Client: The target is 50S ribosomal protein L7ae from a Clostridiaceae bacterium, and the binder is a 93-residue minibinder.
Target sequence: MTAKHNKERPVEAEMTPKRVLSFIGLAAKAGKIVAGFDGVSMSIGQKTVKLVIIARDTSPGTAKKIESLCNNEHVPVYRFFEKDAIGDALGKSPKAIVAVTDDNFSKEIANKLDRLIRTMAE
Starting binder sequence: DAVLAGILATYLEAALRRQGIDPERFPALRRTARGRRRLGEIAAAAILESPNEEPDALVRRVRRRLRRRLGLRIEADAVAEDLVFIYIQIHYN

Backbone model:
């Protein structure tokens, strides 16, 4: 009998902001993260971006500029986390914007974010 | 599955570069979908063969398969924590 059957841990209870941020950190270690307004804007124009996350404490003007670029390029956008949390996950200063440049990492991050958002809405 | 294999391929390619191993010097690892697919598929198969094995045994099996199938030597300390983390992400998430 595995310890898993004795754990009272629903699938939704396992998805936390920390788990998603840790996976973003793994994507960064794999060289598939671009952070910061200038880098992300350039990468969107180069059509290498698969997903964007805008920190919730990003200024409205900055957020709107990135959202417009993403919309024009059909890049999914999430408003989630704080600048400090994103920066910490990357081992960097606070970051308002982060982009994922790999298809498989992007799909998994989106799946995790969708689950996290669903859990928090309940 | 294809997502696991893809993530492993991308991660392992980056790990090789951090060790000073140029993936472009190995024909099996050239920047083609075929070469990247082989790296990820071998690693994924090694993980999924016995997913409940102890972390150290899982890491040893992946390293052995990459060495035997592709001639690649990846230092355990460089990838062990990350391979365990990837395994956990698939198994528990």
């Amino acid at each position: 009998m595995t310890a898993k059957h004795n754990k009272e841990r629903p699938v939704e209870a396992e998805m936390t902001p920390k788990r998603v941020l840790s996976f973003i950190g793994l994507a960064a270690k794999a060289g598939k993260i671009v952070a910061g307004f200038d880098g992300v804007s350039m990468s969107i124009g180069q059509k290498t971006v698969k997903l964007v996350i805008i920190a919730r404490d990003t200024s409205p003007g900055t957020a709107k500029k990135i959202e417009s670029l993403c919309n024009n390029e059909h890049v999914p956008v999430y408003r989630f986390f704080e600048k400090d949390a994103i920066g910490d996950a990357l081992g960097k200063s606070p970051k308002a914007i982060v982009a994922v440049t790999d298809d498989n990492f992007s799909k998994e991050i989106a799946n995790k974010l969708d689950r996290l958002i669903r859990t928090m809405a309940e | 599955d294809a997502v696991l294999a893809g993530i492993l391929a991308t991660y392992l390619e980056a790990a090789l570069r951090r060790q000073g191993i140029d993936p472009e010097r190995f024909p099996a690892l050239r920047r083609t979908a075929r070469g990247r697919r082989r790296l990820g598929e071998i690693a994924a198969a090694a993980i999924l063969e016995s997913p409940n094995e102890e972390p150290d045994a899982l890491v040893r099996r992946v390293r052995r398969r990459l060495r035997r199938r592709l001639g690649l030597r990846i230092e355990a300390d460089a990838v062990a924590e990350d391979l365990v983390f990837i395994y956990i992400q698939i198994h528990y998430n």

Consultant: Everything I say about structure or binding comes from a prediction model's view of the interface; none of it has been measured in a lab.

Client: Take the binder's first helix. What does Ile7Trp do, exchanging a mid-sized aliphatic side chain for a large aromatic one?

Consultant: The variant is predicted to bind much more weakly, so the parent stays as it is. In the parent, the binder's Ile7 lies against the target's Asn104, Phe105 and Glu108. With Trp7 the model can no longer place the binder with confidence, so there are no new contacts to trust. My inference is that the large indole is too bulky for a space that Ile fills.

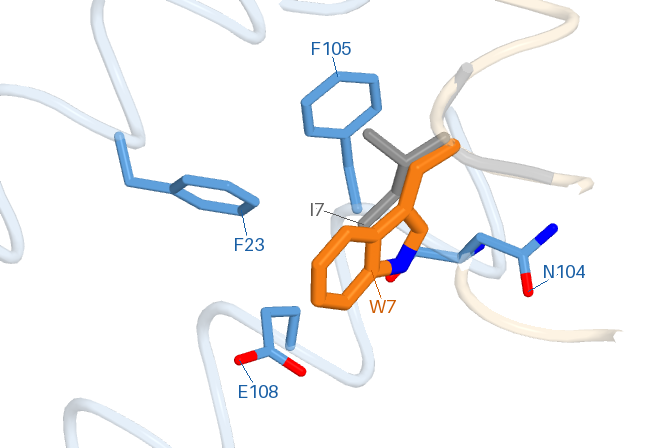
Ile7Trp, with the variant laid onto the parent's pose: old side chain gray, new one orange, and the target's Phe23, Asn104, Phe105 and Glu108 blue. Only one of the repeated predictions is pictured each time, with dashes for its possible hydrogen bonds; only those that persist from model to model count as bonds in the text.

Client: On the binder's fourth helix, what about Ile86Val? Both side chains are branched and greasy, and Val is slightly smaller.

Consultant: Predicted binding is greatly reduced, and the mutation is not kept. Ile86 rests against the target's Leu26 in the parent, while the Val86 variant has no reliably modelled position on the target. Val is just as nonpolar, so the likely problem is size: a little less side chain to cover Leu26. That is a large predicted penalty for so small a trim, and the contacts alone don't account for its scale.

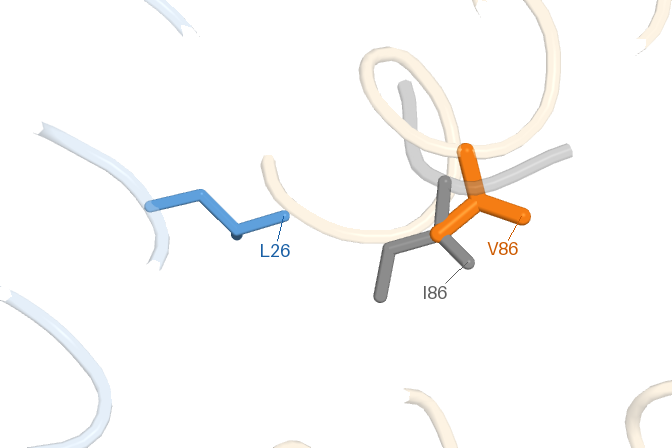
Close-up of Ile86Val with the target's Leu26.

Client: Back on the first helix, how does Thr10Asp fare? It puts a negative charge where there was a small, neutral side chain.

Consultant: It is predicted to be very harmful, and the parent is unchanged. Thr10 touches the target's Lys32 and Phe105. Asp10 instead reaches the target's Lys29 and forms a salt bridge with it, but the whole binder shifts in the model, and the binder's Gln89 loses its hydrogen bond to the target's Lys112. A plausible reading is that the new charge pair doesn't repay what the shift costs. A salt bridge gained is not automatically an interface improved.

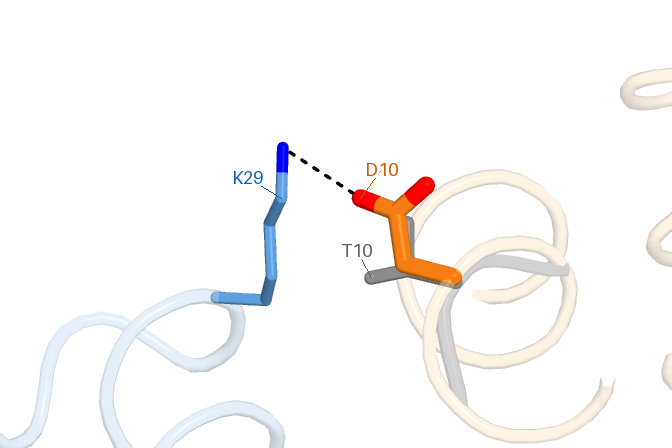
Thr10Asp near the target's Lys29, with the old binder laid onto the new pose.

Client: Asp82 is on the fourth helix. What happens with Asp82Asn, which keeps nearly the same size and shape but removes the charge?

Consultant: The modelled interaction gets much weaker, and Asp82 stays. In the parent it packs on the target's Leu26 and Lys29 and makes a salt bridge with Lys29. Asn82 leaves the model without a dependable placement for the binder. Because the two side chains are so alike in size, the lost negative charge is the natural suspect: Asn is still polar, but it can't form a salt bridge with a lysine.

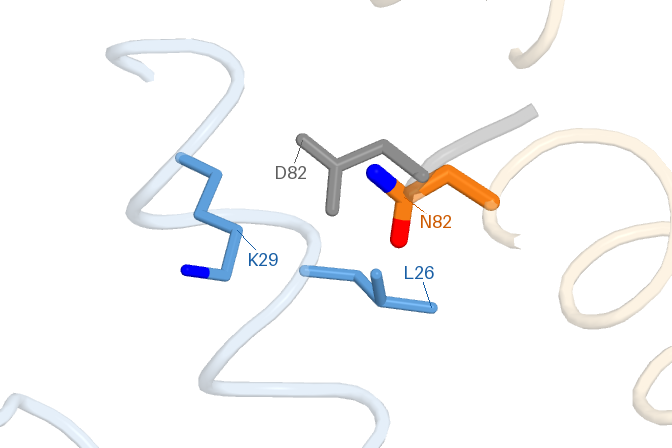
Close-up of Asp82Asn with the target's Leu26 and Lys29.

Client: And at the same position, Asp82Trp, which offers a broad aromatic surface in place of the charge?

Consultant: This variant too is predicted to bind far more weakly, so the parent is retained. The starting contacts are the same, Leu26 and Lys29 on the target, including the salt bridge. Trp82 yields no pose worth interpreting. It is neutral, so it can't replace the charge pair, and it is also much larger; this variant can't separate those two effects.

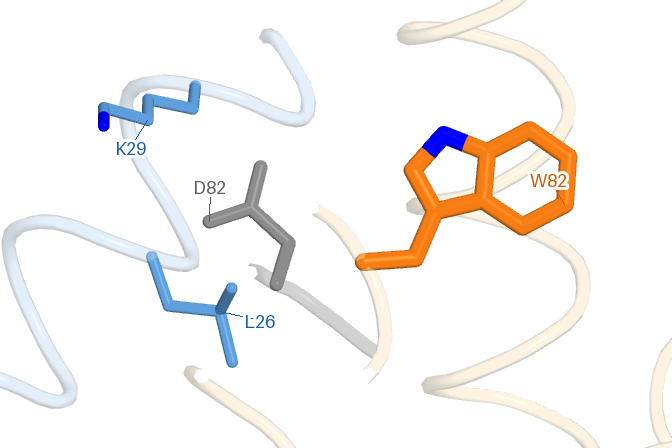
Close-up of Asp82Trp with the target's Leu26 and Lys29.

Client: Near the start of the first helix, what does Val3Thr do? The shape is almost the same, but a hydroxyl replaces a methyl group.

Consultant: The variant is predicted to bind more tightly, and it becomes the new parent. Val3 sits at the fringe of the interface, only just reaching the target's Asn104 and Glu108, and Thr3 does the same. The listed contacts therefore don't explain the gain. At most, one can infer that a slightly polar side chain suits an edge position beside two polar target residues better than a purely greasy one.

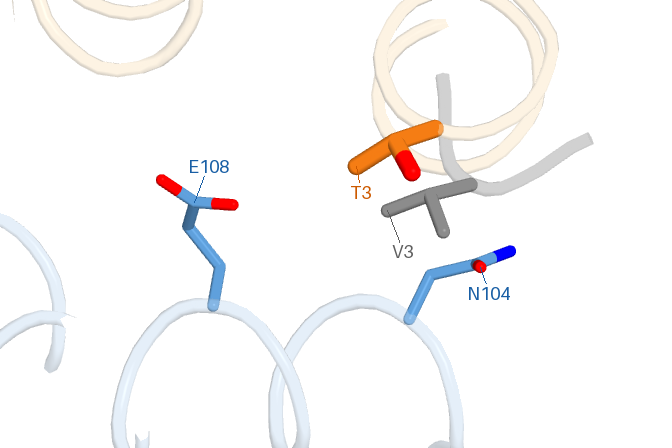
Close-up of Val3Thr with the target's Asn104 and Glu108.

Client: With Thr3 in place, what about Tyr11Gly in the first helix? It removes the entire side chain.

Consultant: It is predicted to impair binding severely, and Tyr11 remains in the parent. Tyr11 packs against the target's Leu26; Gly11 has no side chain to do so, and the model loses its confident placement of the binder. Glycine also tends to loosen helices, so the damage may come from the lost contact, a less stable helix, or both.

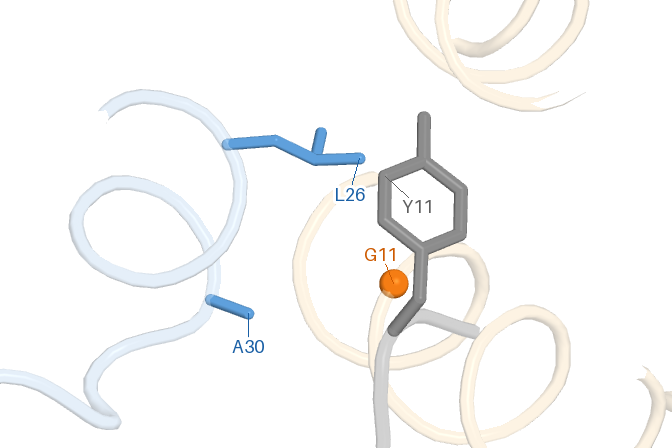
Close-up of Tyr11Gly with the target's Leu26 and Ala30.

Client: Returning to the fourth helix, how about Asp82Lys, which reverses the charge?

Consultant: Predicted binding drops sharply, and the parent keeps Asp82. There, the acid pairs with the target's Lys29 and also touches Leu26. Lys82 would bring a second positive charge towards Lys29, and the model finds no convincing arrangement. Repulsion between like charges is the probable reason. It also agrees with the Asn result, where simply removing the negative charge is enough to do harm.

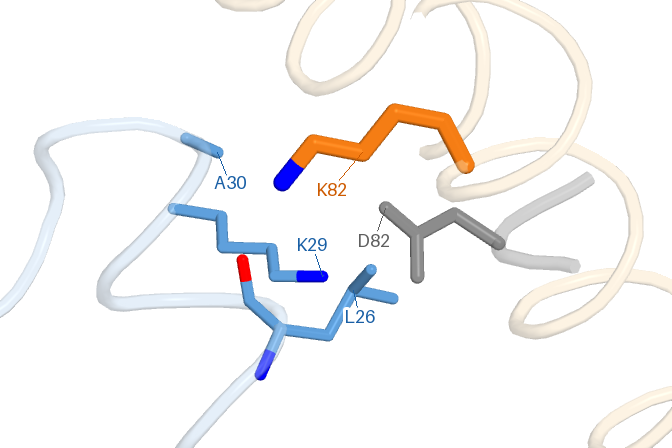
Asp82Lys, with the variant laid onto the parent's pose, beside the target's Leu26, Lys29 and Ala30.

Client: Ile86Met is another swap on that helix, this time to a longer, unbranched but still nonpolar side chain. What is its effect?

Consultant: The mutation is predicted to be harmful, though less drastically than Val at this position, and it is not carried forward. Met86 still packs on the target's Leu26, just as Ile86 does, so the contact list doesn't show what is lost. A cautious inference is that Met's different shape fills the space beside Leu26 less well. Being greasy and touching the right residue is evidently not sufficient here.

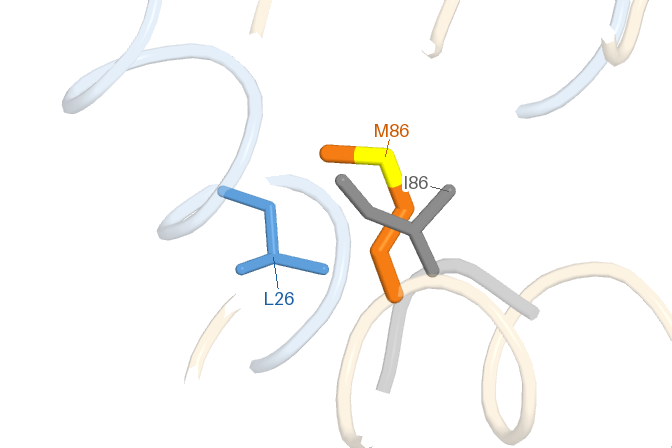
Close-up of Ile86Met with the target's Leu26.

Client: At position 7 on the first helix, what does Ile7Glu do, placing a negative charge there?

Consultant: The variant is predicted to bind much more weakly, and Ile7 stays. In the current parent, Ile7 packs on the target's Asn104 and Phe105. With Glu7, no trustworthy pose emerges. A charged side chain is a poor partner for the aromatic ring of Phe105, and the target's Glu108 is close by, so like-charge repulsion could add to the trouble.

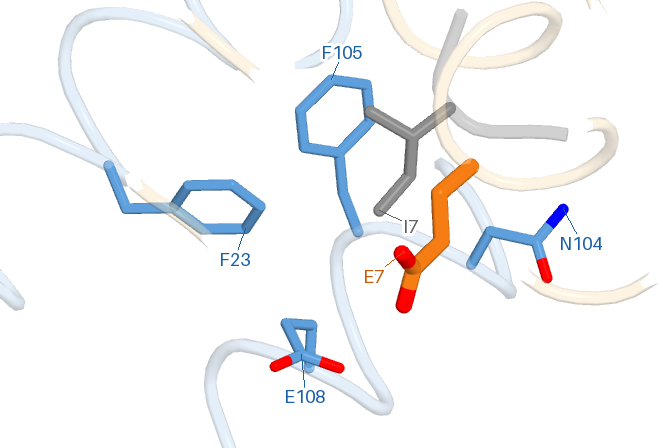
Ile7Glu, with the variant laid onto the parent's pose, near the target's Phe23, Asn104, Phe105 and Glu108.

Client: Then Ile7Ser, which is small and polar but carries no charge?

Consultant: Again the modelled interaction becomes far weaker, and the parent doesn't change. The Ile7 contacts with the target's Asn104 and Phe105 have no confident replacement in the Ser7 variant. Ser is both smaller and more polar than Ile, so it probably leaves Phe105 with too little nonpolar cover. Charge can't be the only difficulty at this position, since Ser has none.

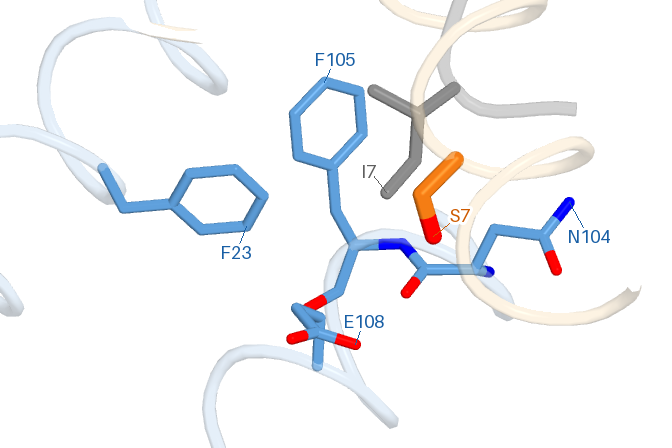
Ile7Ser, with the variant laid onto the parent's pose, near the target's Phe23, Asn104, Phe105 and Glu108.

Client: On the fourth helix, what about Phe85Asp? A large aromatic side chain gives way to a small acidic one.

Consultant: It is predicted to improve binding, and the variant becomes the parent. Phe85 packs on the target's Ser22, Phe23 and Leu26, whereas Asp85 only grazes Leu26. The pose shifts, and Tyr11 gives up its contact with Leu26. In return, the binder's Asn52 touches the target's Lys4, the Gln89 side chain hydrogen-bonds to the backbone of Arg19, and the backbone of the binder's Tyr92 hydrogen-bonds to Arg19. The gain plausibly comes from this rearrangement rather than from Asp85's own contacts, but the model doesn't isolate the cause.

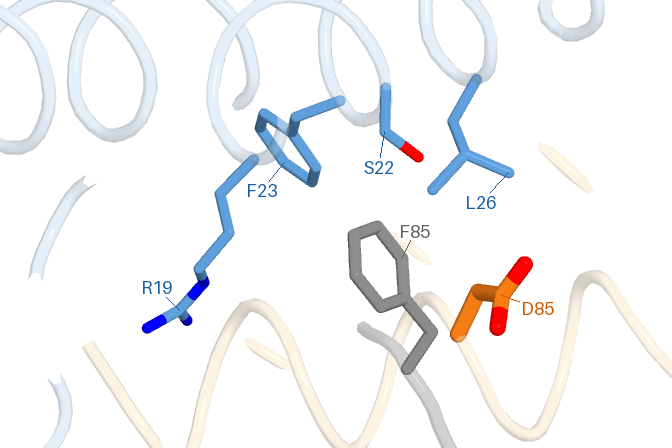
Close-up of Phe85Asp with the target's Arg19, Ser22, Phe23 and Leu26.

Client: From this new parent, how does Gln89Tyr do, further along the same helix?

Consultant: Predicted binding is much reduced, so Gln89 is kept. In the parent it packs on the target's Phe23 and Lys112, its side chain hydrogen-bonds to Lys112 and to the backbone of Arg19, and its own backbone hydrogen-bonds to Lys112. Tyr89 packs on Phe23, Glu108 and Lys112 but shows none of those hydrogen bonds. The pose also moves: Ile7 gains Phe23, while Ile90 loses Phe23 and Glu108, and Asn52 loses Lys4. More aromatic surface seems not to make up for the lost polar network.

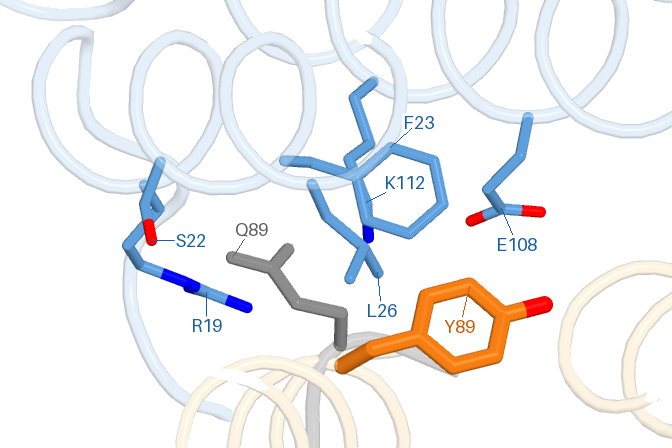
Close-up of Gln89Tyr with the target's Arg19, Ser22, Phe23, Leu26, Glu108 and Lys112.

Client: Asn52 is in a loop. What does Asn52Asp change, adding a negative charge at nearly constant size?

Consultant: Predicted binding is essentially unchanged, and the parent keeps Asn52. Asn52 touches the target's Lys4; Asp52 has no steady contact with the target at all. One might expect an acid to attract that lysine, but no such pairing appears. Since losing the contact costs so little, it is probably a minor part of the interface.

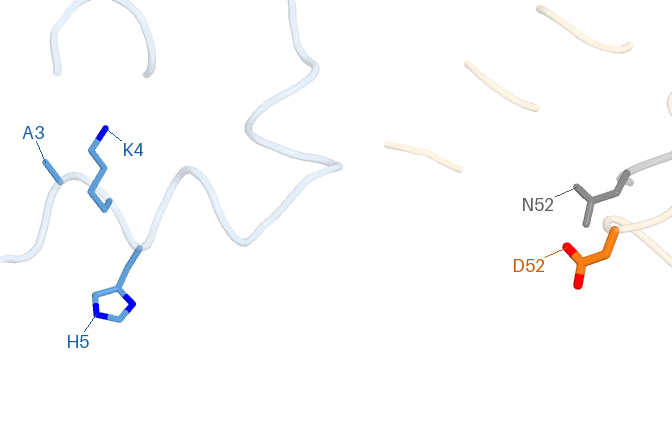
Close-up of Asn52Asp with the target's Ala3, Lys4 and His5.

Client: And Ala57Glu, on the third helix, which introduces a longer, charged side chain?

Consultant: This one is predicted to be harmless but no help, so it isn't adopted. Neither Ala57 nor Glu57 has a steady contact with the target. The only listed difference is that Asn52 lets go of the target's Lys4, which was also tolerated in the Asn52Asp variant. A position facing away from the target has little direct say in binding.

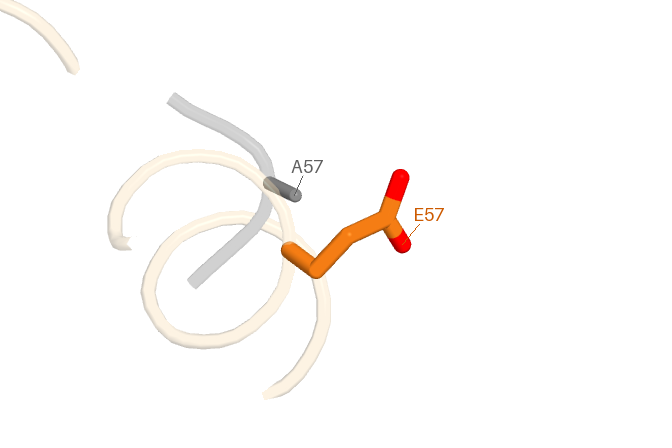
Close-up of Ala57Glu, with no target residue close enough to be drawn.

Client: At position 89 on the fourth helix, what about Gln89Leu, similar in size but nonpolar?

Consultant: It is predicted to bind far more weakly, and Gln89 remains. Leu89 packs on the target's Arg19 and Phe23, and the backbone hydrogen bond to Lys112 survives. What disappears is the side chain's hydrogen bonding to Lys112 and to the backbone of Arg19, which Leu cannot provide. Ile7 picks up Glu108 and Asn52 loses Lys4. As the size is close to that of Gln, the lost polarity is the likeliest culprit.

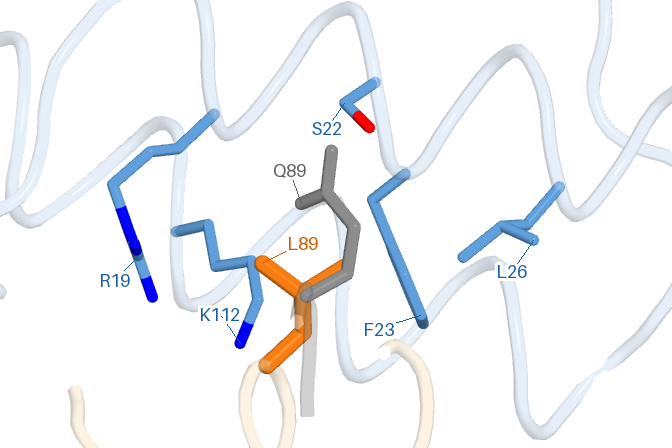
Close-up of Gln89Leu with the target's Arg19, Ser22, Phe23, Leu26 and Lys112.

Client: Finally at position 7, how does Ile7Tyr perform, with an aromatic ring that also carries a hydroxyl?

Consultant: The variant is predicted to bind more weakly, though the drop is smaller than for Trp, Glu or Ser, and Ile7 stays. Tyr7 actually touches more of the target: Phe23 and Glu108 as well as Asn104 and Phe105. But the pose shifts, and although Tyr11 regains Leu26, Thr3 loses Glu108, Asn52 loses Lys4 and Gln89 loses Phe23. The larger side chain probably gains its local contacts at the expense of the fit elsewhere.

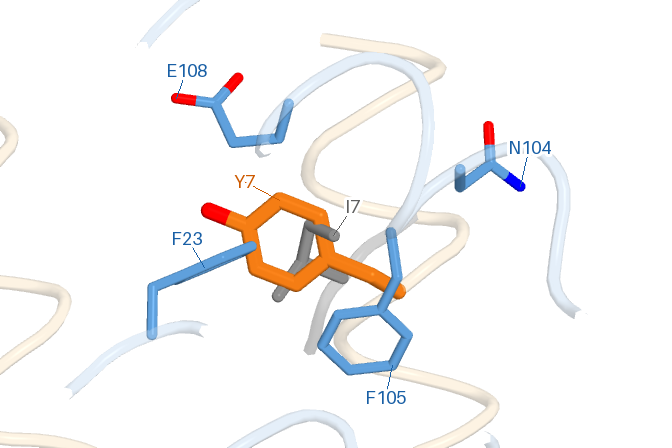
Close-up of Ile7Tyr with the target's Phe23, Asn104, Phe105 and Glu108.

Client: Which design stands as the overall best?

Consultant: The parent carrying Val3Thr and Phe85Asp. It is predicted to bind much more tightly than the starting design, with a confidently modelled interface.
Final binder sequence: DATLAGILATYLEAALRRQGIDPERFPALRRTARGRRRLGEIAAAAILESPNEEPDALVRRVRRRLRRRLGLRIEADAVAEDLVDIYIQIHYN

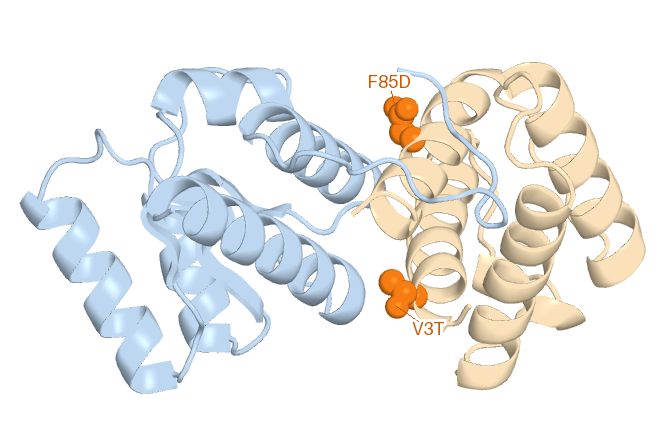
The whole final complex, with the target pale blue, the binder pale orange, and the side chains that differ from the start shown as orange spheres.

Client: So what does this target want from a binder?

Consultant: The predictions favor two binder helices, the first and the fourth, whose nonpolar contacts are framed by well-placed polar ones. At position 7, facing the target's Asn104 and Phe105, they favor Ile: larger aromatics, a charge and a small polar residue all do worse. At position 86, against Leu26, they again favor Ile over both the shorter Val and the unbranched Met.

Position 82 calls for an acid to pair with the target's Lys29. Neutral and positive replacements all fail, though Thr10Asp warns that an acid reaching the same lysine from elsewhere can disturb the pose. Position 89 needs a side chain that can hydrogen-bond to Lys112 and the backbone of Arg19; Gln does so, while Leu and Tyr keep packing but lose those bonds.

Some lessons are looser. Removing the side chain at position 11 is predicted to be costly, yet Tyr11's contact with Leu26 is absent from the best design, so that contact alone may not be what matters. Thr at position 3 and Asp at position 85 are favored, without a clear explanation from their own contacts. Positions 52 and 57 tolerate the changes tried and are poor places to look for large gains.

What to avoid, then, is bulk at position 7, loss of the negative charge at 82, and trading the hydrogen bonds at 89 for more packing. Above all, the predictions favor judging a mutation by the whole pose: several variants gain a contact where they are changed and still come out weaker.